User: A tryptophan on a target loop sits against the second helix of this 74-residue minibinder. The target is a bacterial YdhG-like domain-containing protein.

Target: MPKLATADTTAAVDQFMAALDHPFKAEIEALRRAMRAVDPSIAEGIKWNAPSWRTSDYFATTHLRSKAGLGLILHLGAKARELPEGGLQIADPTGLLKWLGKDRAQVEFTSAADFMAKLPALQAVLKGWIRHV

Starting binder: QREIFRMLRRIERAAEKGDHDKADDLFMEFQIRFLDVDFSEEELRILARLAEAFEDSEDLRDQIKEYLEAAAQQ

Predicted starting complex, target first:
Amino acid sequence: MPKLATADTTAAVDQFMAALDHPFKAEIEALRRAMRAVDPSIAEGIKWNAPSWRTSDYFATTHLRSKAGLGLILHLGAKARELPEGGLQIADPTGLLKWLGKDRAQVEFTSAADFMAKLPALQAVLKGWIRHV
Amino acid sequence: QREIFRMLRRIERAAEKGDHDKADDLFMEFQIRFLDVDFSEEELRILARLAEAFEDSEDLRDQIKEYLEAAAQQ
């Protein structure tokens, strides 16, 4: 486990959210709840100046400036890692992931309805993603 | 435009000082914040120069190059 700082806490995310002015604020709050439901090892914090989630390392970060509305970047942190042969093996039958590189992908949400519709597929993808963290 | 240049300069300064952990974190923040931006020719030139400045840091150089490839396809 990396050393936890004040920013690596739910309290820090609460403070960030209280000051946040964003059209998808309610969806970010719902995302916080959805993350807790995926796996008990998932914790939250503020990393890279945005609400983010970690297990052993941070692996998901909100893209608050998304032109689509809200983005969620799935990643393996700021430092490069060796990947398994064949790359990340993530089941994504609905095509939720827009791959940005070999070790990062974005899920986009364009409305509250779009967020709710994508939520079950997102949780399934997250279960697969954290196995590589 | 000025925000993008200011952040690129911060990344460059960290890399020049050899503070690779800081440069990595700043570039990660940059990627997340400006993912959807259509970069100007000047901004793309600065990013390309940053890739050259990181020749001694293979991981960061490769990340910048991958980012430039993705940005060019937008």
């Amino acid at each position: 486990m990396p050393k936890l700082a004040t920013a690596d806490t739910t309290a820090a995310v609460d403070q960030f959210m209280a000051a946040l002015d964003h059209p998808f604020k309610a969806e970010i709050e719902a995302l916080r709840r959805a993350m807790r439901a995926v796996d008990p090892s998932i914790a939250e914090g503020i990393k890279w100046n945005a609400p983010s989630w970690r297990t052993s390392d941070y692996f998901a970060t909100t893209h608050l400036r998304s032109k689509a509305g809200l983005g969620l970047i799935l990643h393996l942190g700021a430092k490069a890692r060796e990947l398994p042969e064949g790359g990340l093996q993530i089941a994504d039958p609905t095509g939720l992931l827009k791959w940005l590189g070999k070790d990062r992908a974005q899920v986009e949400f364009t409305s509250a309805a779009d967020f709710m519709a994508k939520l079950p597929a997102l949780q399934a993808v997250l279960k697969g993603w954290i196995r590589h963290v | 435009q000025r925000e993008i240049f200011r952040m690129l300069r911060r990344i460059e300064r960290a890399a020049e000082k050899g503070d690779h952990d800081k440069a990595d974190d700043l570039f990660m923040e940059f990627q997340i914040r400006f993912l959807d931006v259509d970069f100007s020719e000047e901004e793309l030139r600065i990013l390309a120069r940053l890739a050259e400045a990181f020749e001694d840091s293979e991981d960061l150089r490769d990340q910048i190059k991958e980012y430039l490839e993705a940005a060019a396809q937008q």

What surrounds that tryptophan?

Advisor: Target W48 meets binder D25, M28, E29 and I32. Just past that helix, binder L35 rests against target H63 and L100. All structures and outcomes here are computed predictions, with no experiment to confirm them. Each round mutates the reference, meaning the best binder so far.

User: First come D25->Q and E66->R. D25 hydrogen-bonds to target W48, while E66, on helix 4, grazes target L100, G101 and K102. Would this variant bind weaker than the reference, or stronger?

Advisor: Much weaker, by prediction, so the reference stays. No reliable pose emerges. Disturbing the bond to W48 may be responsible, but neither mutation is tested alone.

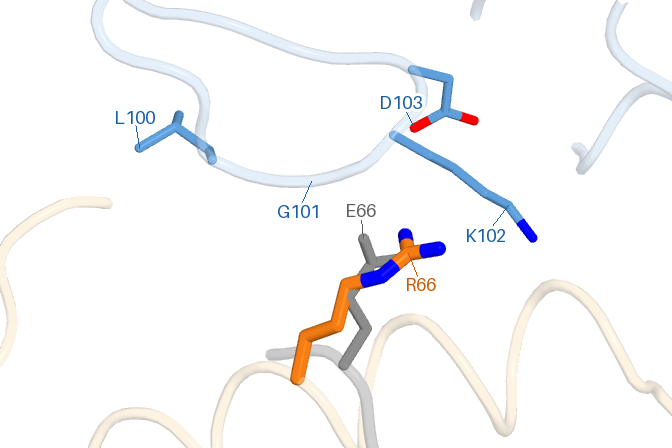
E66->R near target L100, G101 and K102, with the old side chain gray, the new one orange and the target blue. Dashes in these pictures mark polar contacts in a single prediction; a bond that most other predictions lack is treated as absent in the text.

User: Next are Q31->M, R33->W and L60->A. On helix 2, Q31 skims target R104 and R33 lies against target R65; L60, on helix 4, has no steady contact. Is binding enhanced?

Advisor: Yes, predicted binding is enhanced, and all three mutations enter the reference. M31 packs against R104. W33 hydrogen-bonds to the backbone of target W48 and covers target N49, L64 and R65. Replacing a repulsion between arginines with a broad aromatic surface plausibly helps, though the credit cannot be divided.

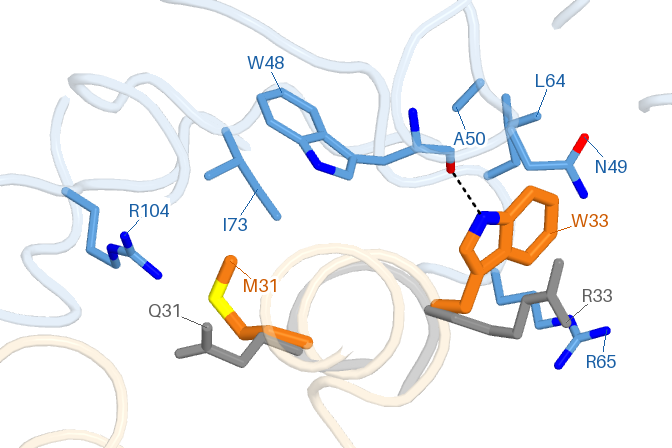
R33->W and Q31->M among target W48, N49, L64, R65 and R104.

User: W33->E replaces that tryptophan, and F34->L changes a loop residue that brushes target R65. Quick check: gain, loss, or wash?

Advisor: A large predicted loss. E33 forms a salt bridge with R65, but the pose shifts and binder E3 loses its own bridge there. An opposite charge seems a poor substitute for the ring's packing, although F34->L may contribute.

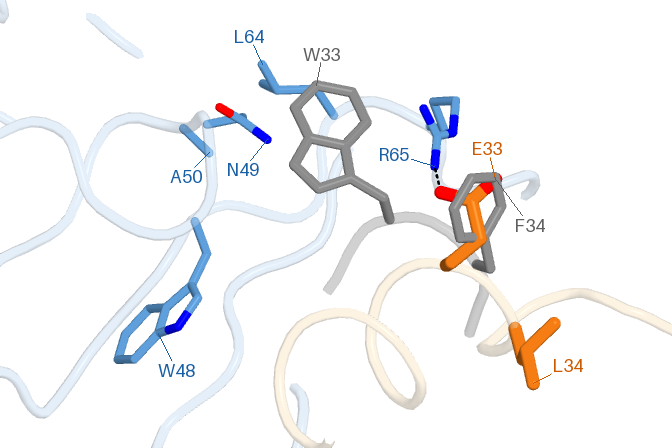
W33->E and F34->L beside target W48, N49, L64 and R65.

User: Consider M31->F and L35->D. M31 leans on target R104, and L35 on target H63 and L100. True or false: this variant binds less tightly than the reference.

Advisor: True, it is predicted to bind far less tightly. With no dependable pose, the cause is uncertain. Aspartate would put a charge against a greasy patch, and phenylalanine may fit worse than flexible methionine.

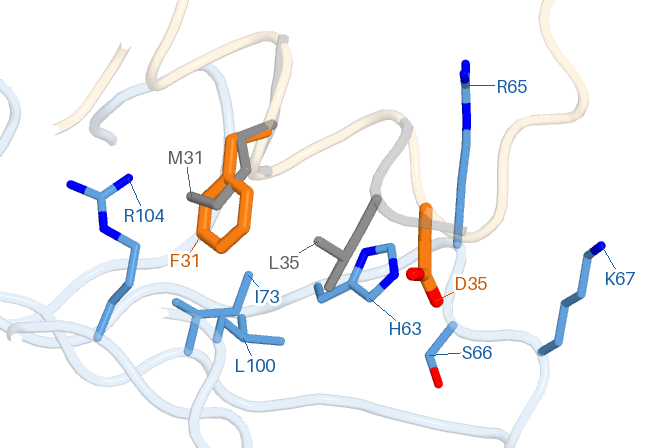
L35->D and M31->F near target H63, I73, L100 and R104.

User: What would you expect L35->N and D36->Q to do to binding, if anything? L35 has those same partners, and its loop neighbor D36 sits near the like charge of target E108.

Advisor: Probably weaken it greatly. The prediction cannot place the binder with confidence. Any relief of repulsion is apparently outweighed, perhaps because polar asparagine cannot replace leucine's hydrophobic contact.

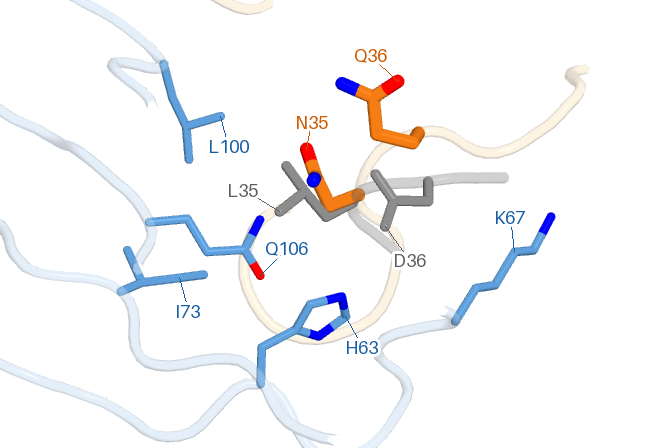
L35->N and D36->Q near target H63, K67 and L100.

User: Now D24->E, E29->Q and D59->G. On helix 2, D24 touches target A78 and E29 touches target W48. On helix 4, D59 meets target A80, close to acidic target D103. Weaker or stronger?

Advisor: Probably neither; predicted binding is roughly equal, and the reference stays. E24 reaches target K79, Q29 still lies against W48, and G59 only grazes target D103 and R104. The charges at 29 and 59 look dispensable here, unless opposing effects cancel.

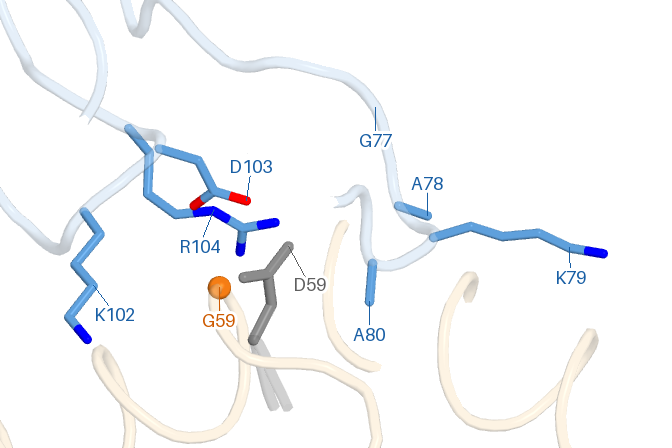
D59->G near target A80, D103 and R104.

User: Take D25->G and I32->Q. D25 bonds to target W48, while I32 sits on target T61 and I73 and makes a backbone hydrogen bond to target H63. Is binding enhanced?

Advisor: No, it is sharply diminished in the prediction, with no trustworthy pose. Glycine removes the side chain that bonds to W48 and may loosen the helix, while glutamine brings a polar group to a largely nonpolar contact. Either could hurt.

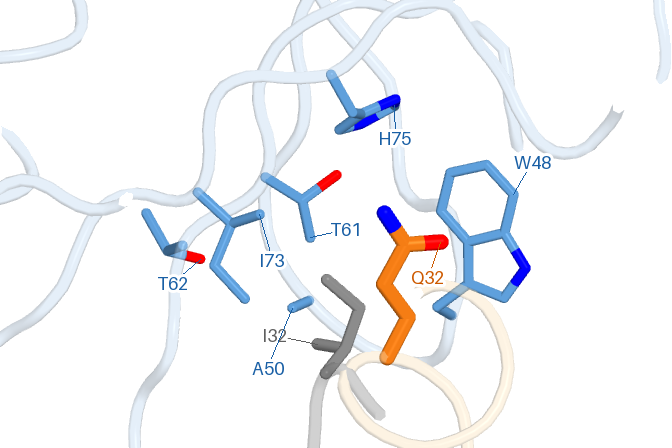
I32->Q among target W48, T61, I73 and H75.

User: I32->T changes that same isoleucine over target T61 and I73, and D36->Q removes the charge near target E108. Gain, loss, or wash?

Advisor: A heavy computed loss, and the binder's placement is uncertain. Threonine is branched like isoleucine but smaller and polar, so it may fill the site poorly. D36->Q could also be at fault.

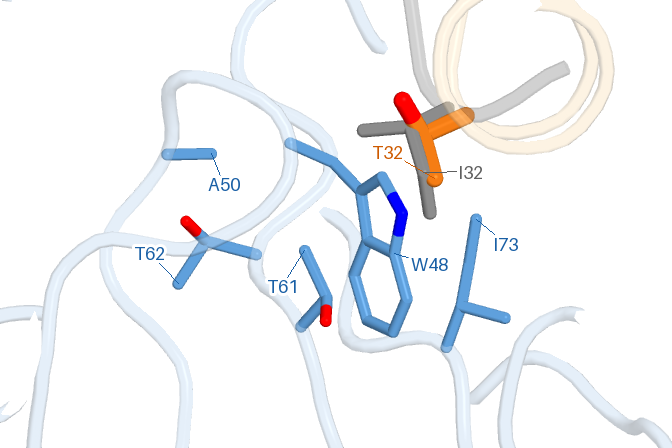
I32->T beside target W48, A50, T61 and I73.

User: M31->V and L35->Q alter the methionine on target R104 and the leucine on target H63 and L100. True or false: this variant binds less tightly.

Advisor: True, by a wide predicted margin. The pose shifts: V31 meets target W48 and makes a backbone hydrogen bond to R104, Q35 merely brushes target D103 and R104, and binder D25 loses its bond to W48. The original hydrophobic pair may hold the helix in register.

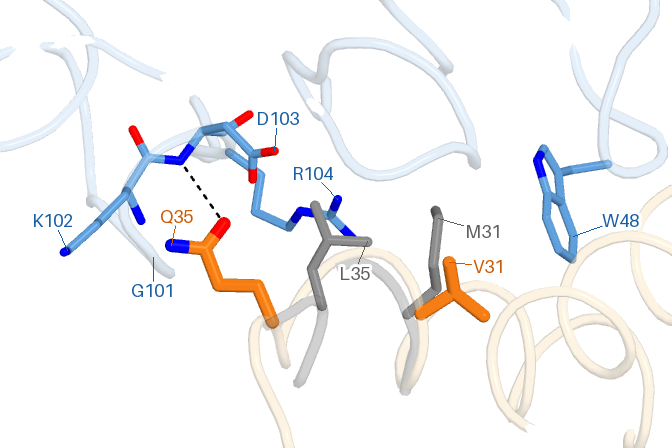
L35->Q and M31->V with target W48, D103 and R104.

User: What do you expect from M31->P, L35->F and D59->N? The old residues contact target R104, target H63 and L100, and target A80, respectively.

Advisor: I expect much weaker binding. No convincing pose appears. Proline probably disrupts helix 2, so this round cannot tell us whether position 35 accepts an aromatic ring.

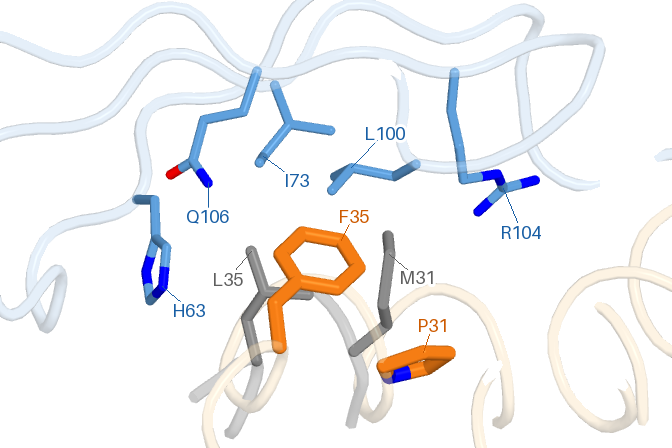
L35->F and M31->P near target H63, I73, L100 and R104.

User: Next are D24->E and D62->R. D24 rests on target A78, and D62, on helix 4, has no steady partner. Would this bind weaker or stronger?

Advisor: Stronger, the prediction says, and both mutations join the reference. E24 forms a salt bridge with target K79 and hydrogen-bonds to the backbone of target A80. R62 bridges to target D103 and bonds to the backbone of target R81. Longer side chains seem to reach complementary charges. D24->E brought no net gain in its earlier combination, which hints that R62 matters without proving it.

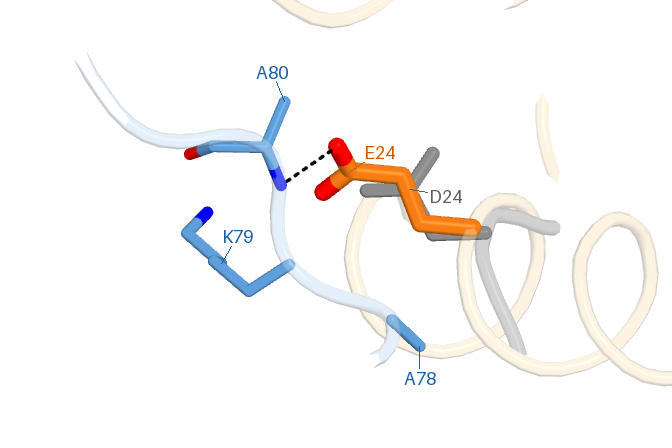
D24->E beside target A78, K79 and A80.

User: D25->L and R62->F replace the aspartate bonded to target W48 and the arginine bonded to target R81 and D103. Is binding enhanced?

Advisor: No, modelled binding is greatly diminished. L25 settles on target A78 and F62 on target G101, but the old polar bonds vanish, as do those from binder E24 to target K79 and A80. Hydrophobic contact apparently cannot repay those losses.

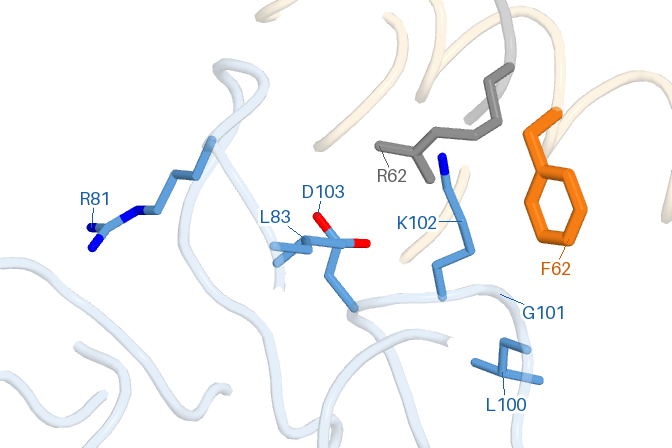
R62->F near target R81, G101 and D103.

User: Now Q1->D, W33->R and A70->R. Terminal Q1 has no steady contact, W33 engages target W48, N49, L64 and R65, and A70, on helix 4, just reaches target L100. Gain, loss, or wash?

Advisor: A large predicted loss. D1 remains free and R70 lies against L100, while R33 gives up the tryptophan's contacts and faces the positive charge of R65. Binder E24 and E29 also lose polar bonds. Position 33 is the likeliest cause, consistent with the earlier rounds there.

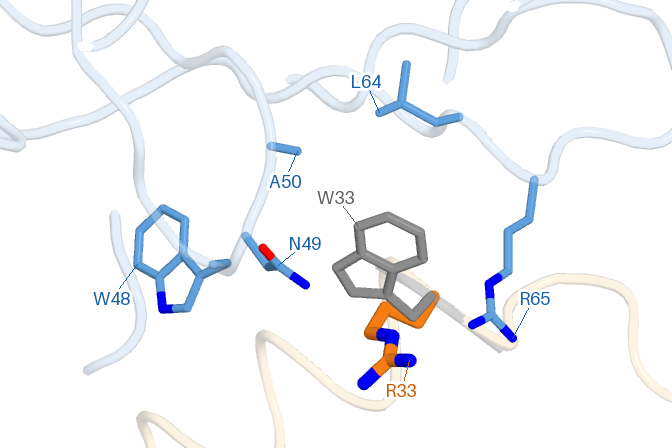
W33->R beside target W48, N49, L64 and R65.

User: Consider E24->Y and E29->F. E24 bonds to target K79 and A80; E29 touches target W48 and hydrogen-bonds to target N49. True or false: this variant binds less tightly.

Advisor: True, far less tightly as modelled. Y24 lies along target A78, K79 and A80, and F29 against W48 and N49, but neither keeps the polar bonds. Binder D25 gains a salt bridge to target K47, while binder E3 loses its bridge and M28 loses some packing. The rings may be too bulky for this polar edge.

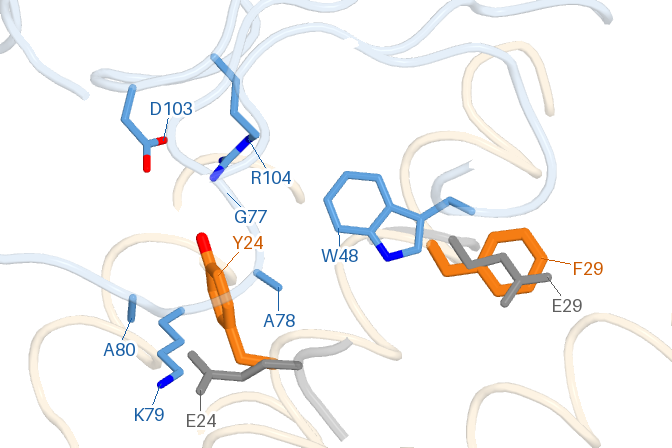
E24->Y and E29->F with target W48, A78, K79 and A80.

User: What would I32->K and D36->Q do, if anything? In this reference, I32 nestles among target W48, T61 and I73, and D36 hydrogen-bonds to target H63 and K67.

Advisor: They are expected to weaken binding severely, leaving no reliable pose. Burying lysine's charge is probably costly. However, every mutation at 32 has come with another, as has D36->Q, so neither effect is isolated.

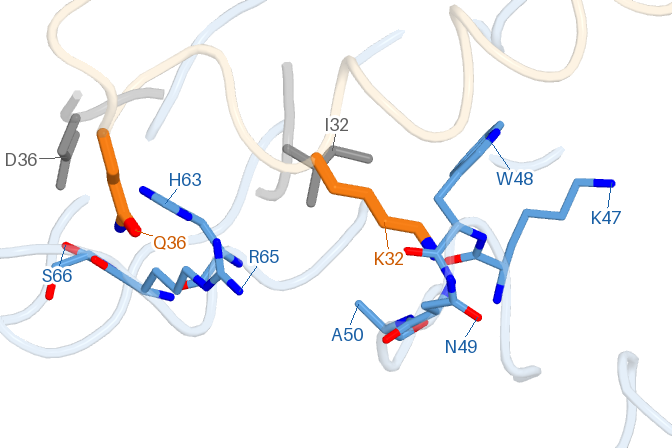
D36->Q and I32->K with target W48, A50, H63 and R65.

User: A70->R and A72->R both sit on helix 4. A70 grazes target L100, and A72 has no steady contact. Weaker or stronger?

Advisor: Stronger, by prediction, and both are kept. R70 packs against L100, presumably through the hydrocarbon part of its side chain, while R72 finds no steady partner. Binder L35 and D36 lose some contacts, so the interface only partly explains the gain. The result also suggests that A70->R was not the problem when it accompanied W33->R.

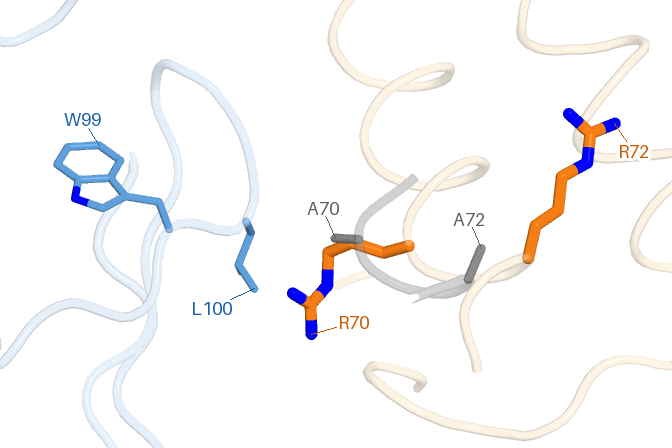
A70->R and A72->R near target W99 and L100.

User: Which design is best overall?

Advisor: This latest reference, which has a confidently modelled interface and is predicted to bind far better than the start. It carries D24->E, Q31->M, R33->W, L60->A, D62->R, A70->R and A72->R.

Final binder: QREIFRMLRRIERAAEKGDHDKAEDLFMEFMIWFLDVDFSEEELRILARLAEAFEDSEDARRQIKEYLERARQQ

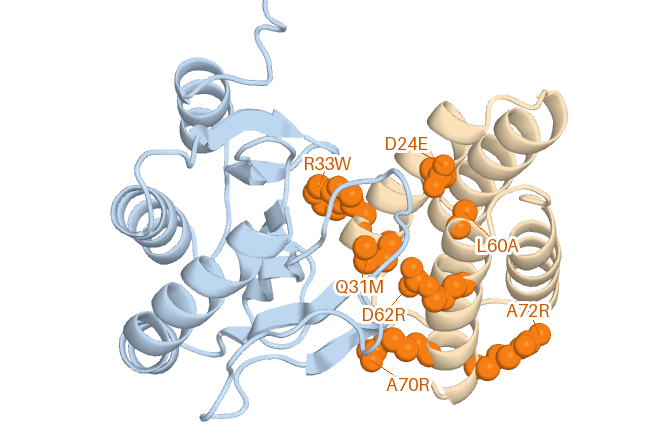
The final complex, with the target pale blue, the binder pale orange and side chains that differ from the start as orange spheres.

User: What does this target want from a binder?

Advisor: The predictions favor a hydrophobic center on helix 2 and the following loop. Binder M28 lies among target W48, H75 and A78; M31 on target I73 and R104; I32 on target T61 and I73; W33 across target N49, L64 and R65; and L35 on target H63 and L100.

Around it, they favor matched polar partners: binder D25 for target W48, E3 for target R65, acidic residues at 21 and 24 for target K79 and A80, and R62 for target D103. A long side chain at binder position 70 can reach target L100.

They disfavor variants with polar or charged residues at 32 or 35, either charge at 33, proline within helix 2, or greasy and aromatic replacements at 24, 25, 29 and 62. Because the mutations always come in groups, each preference for a single position remains an inference.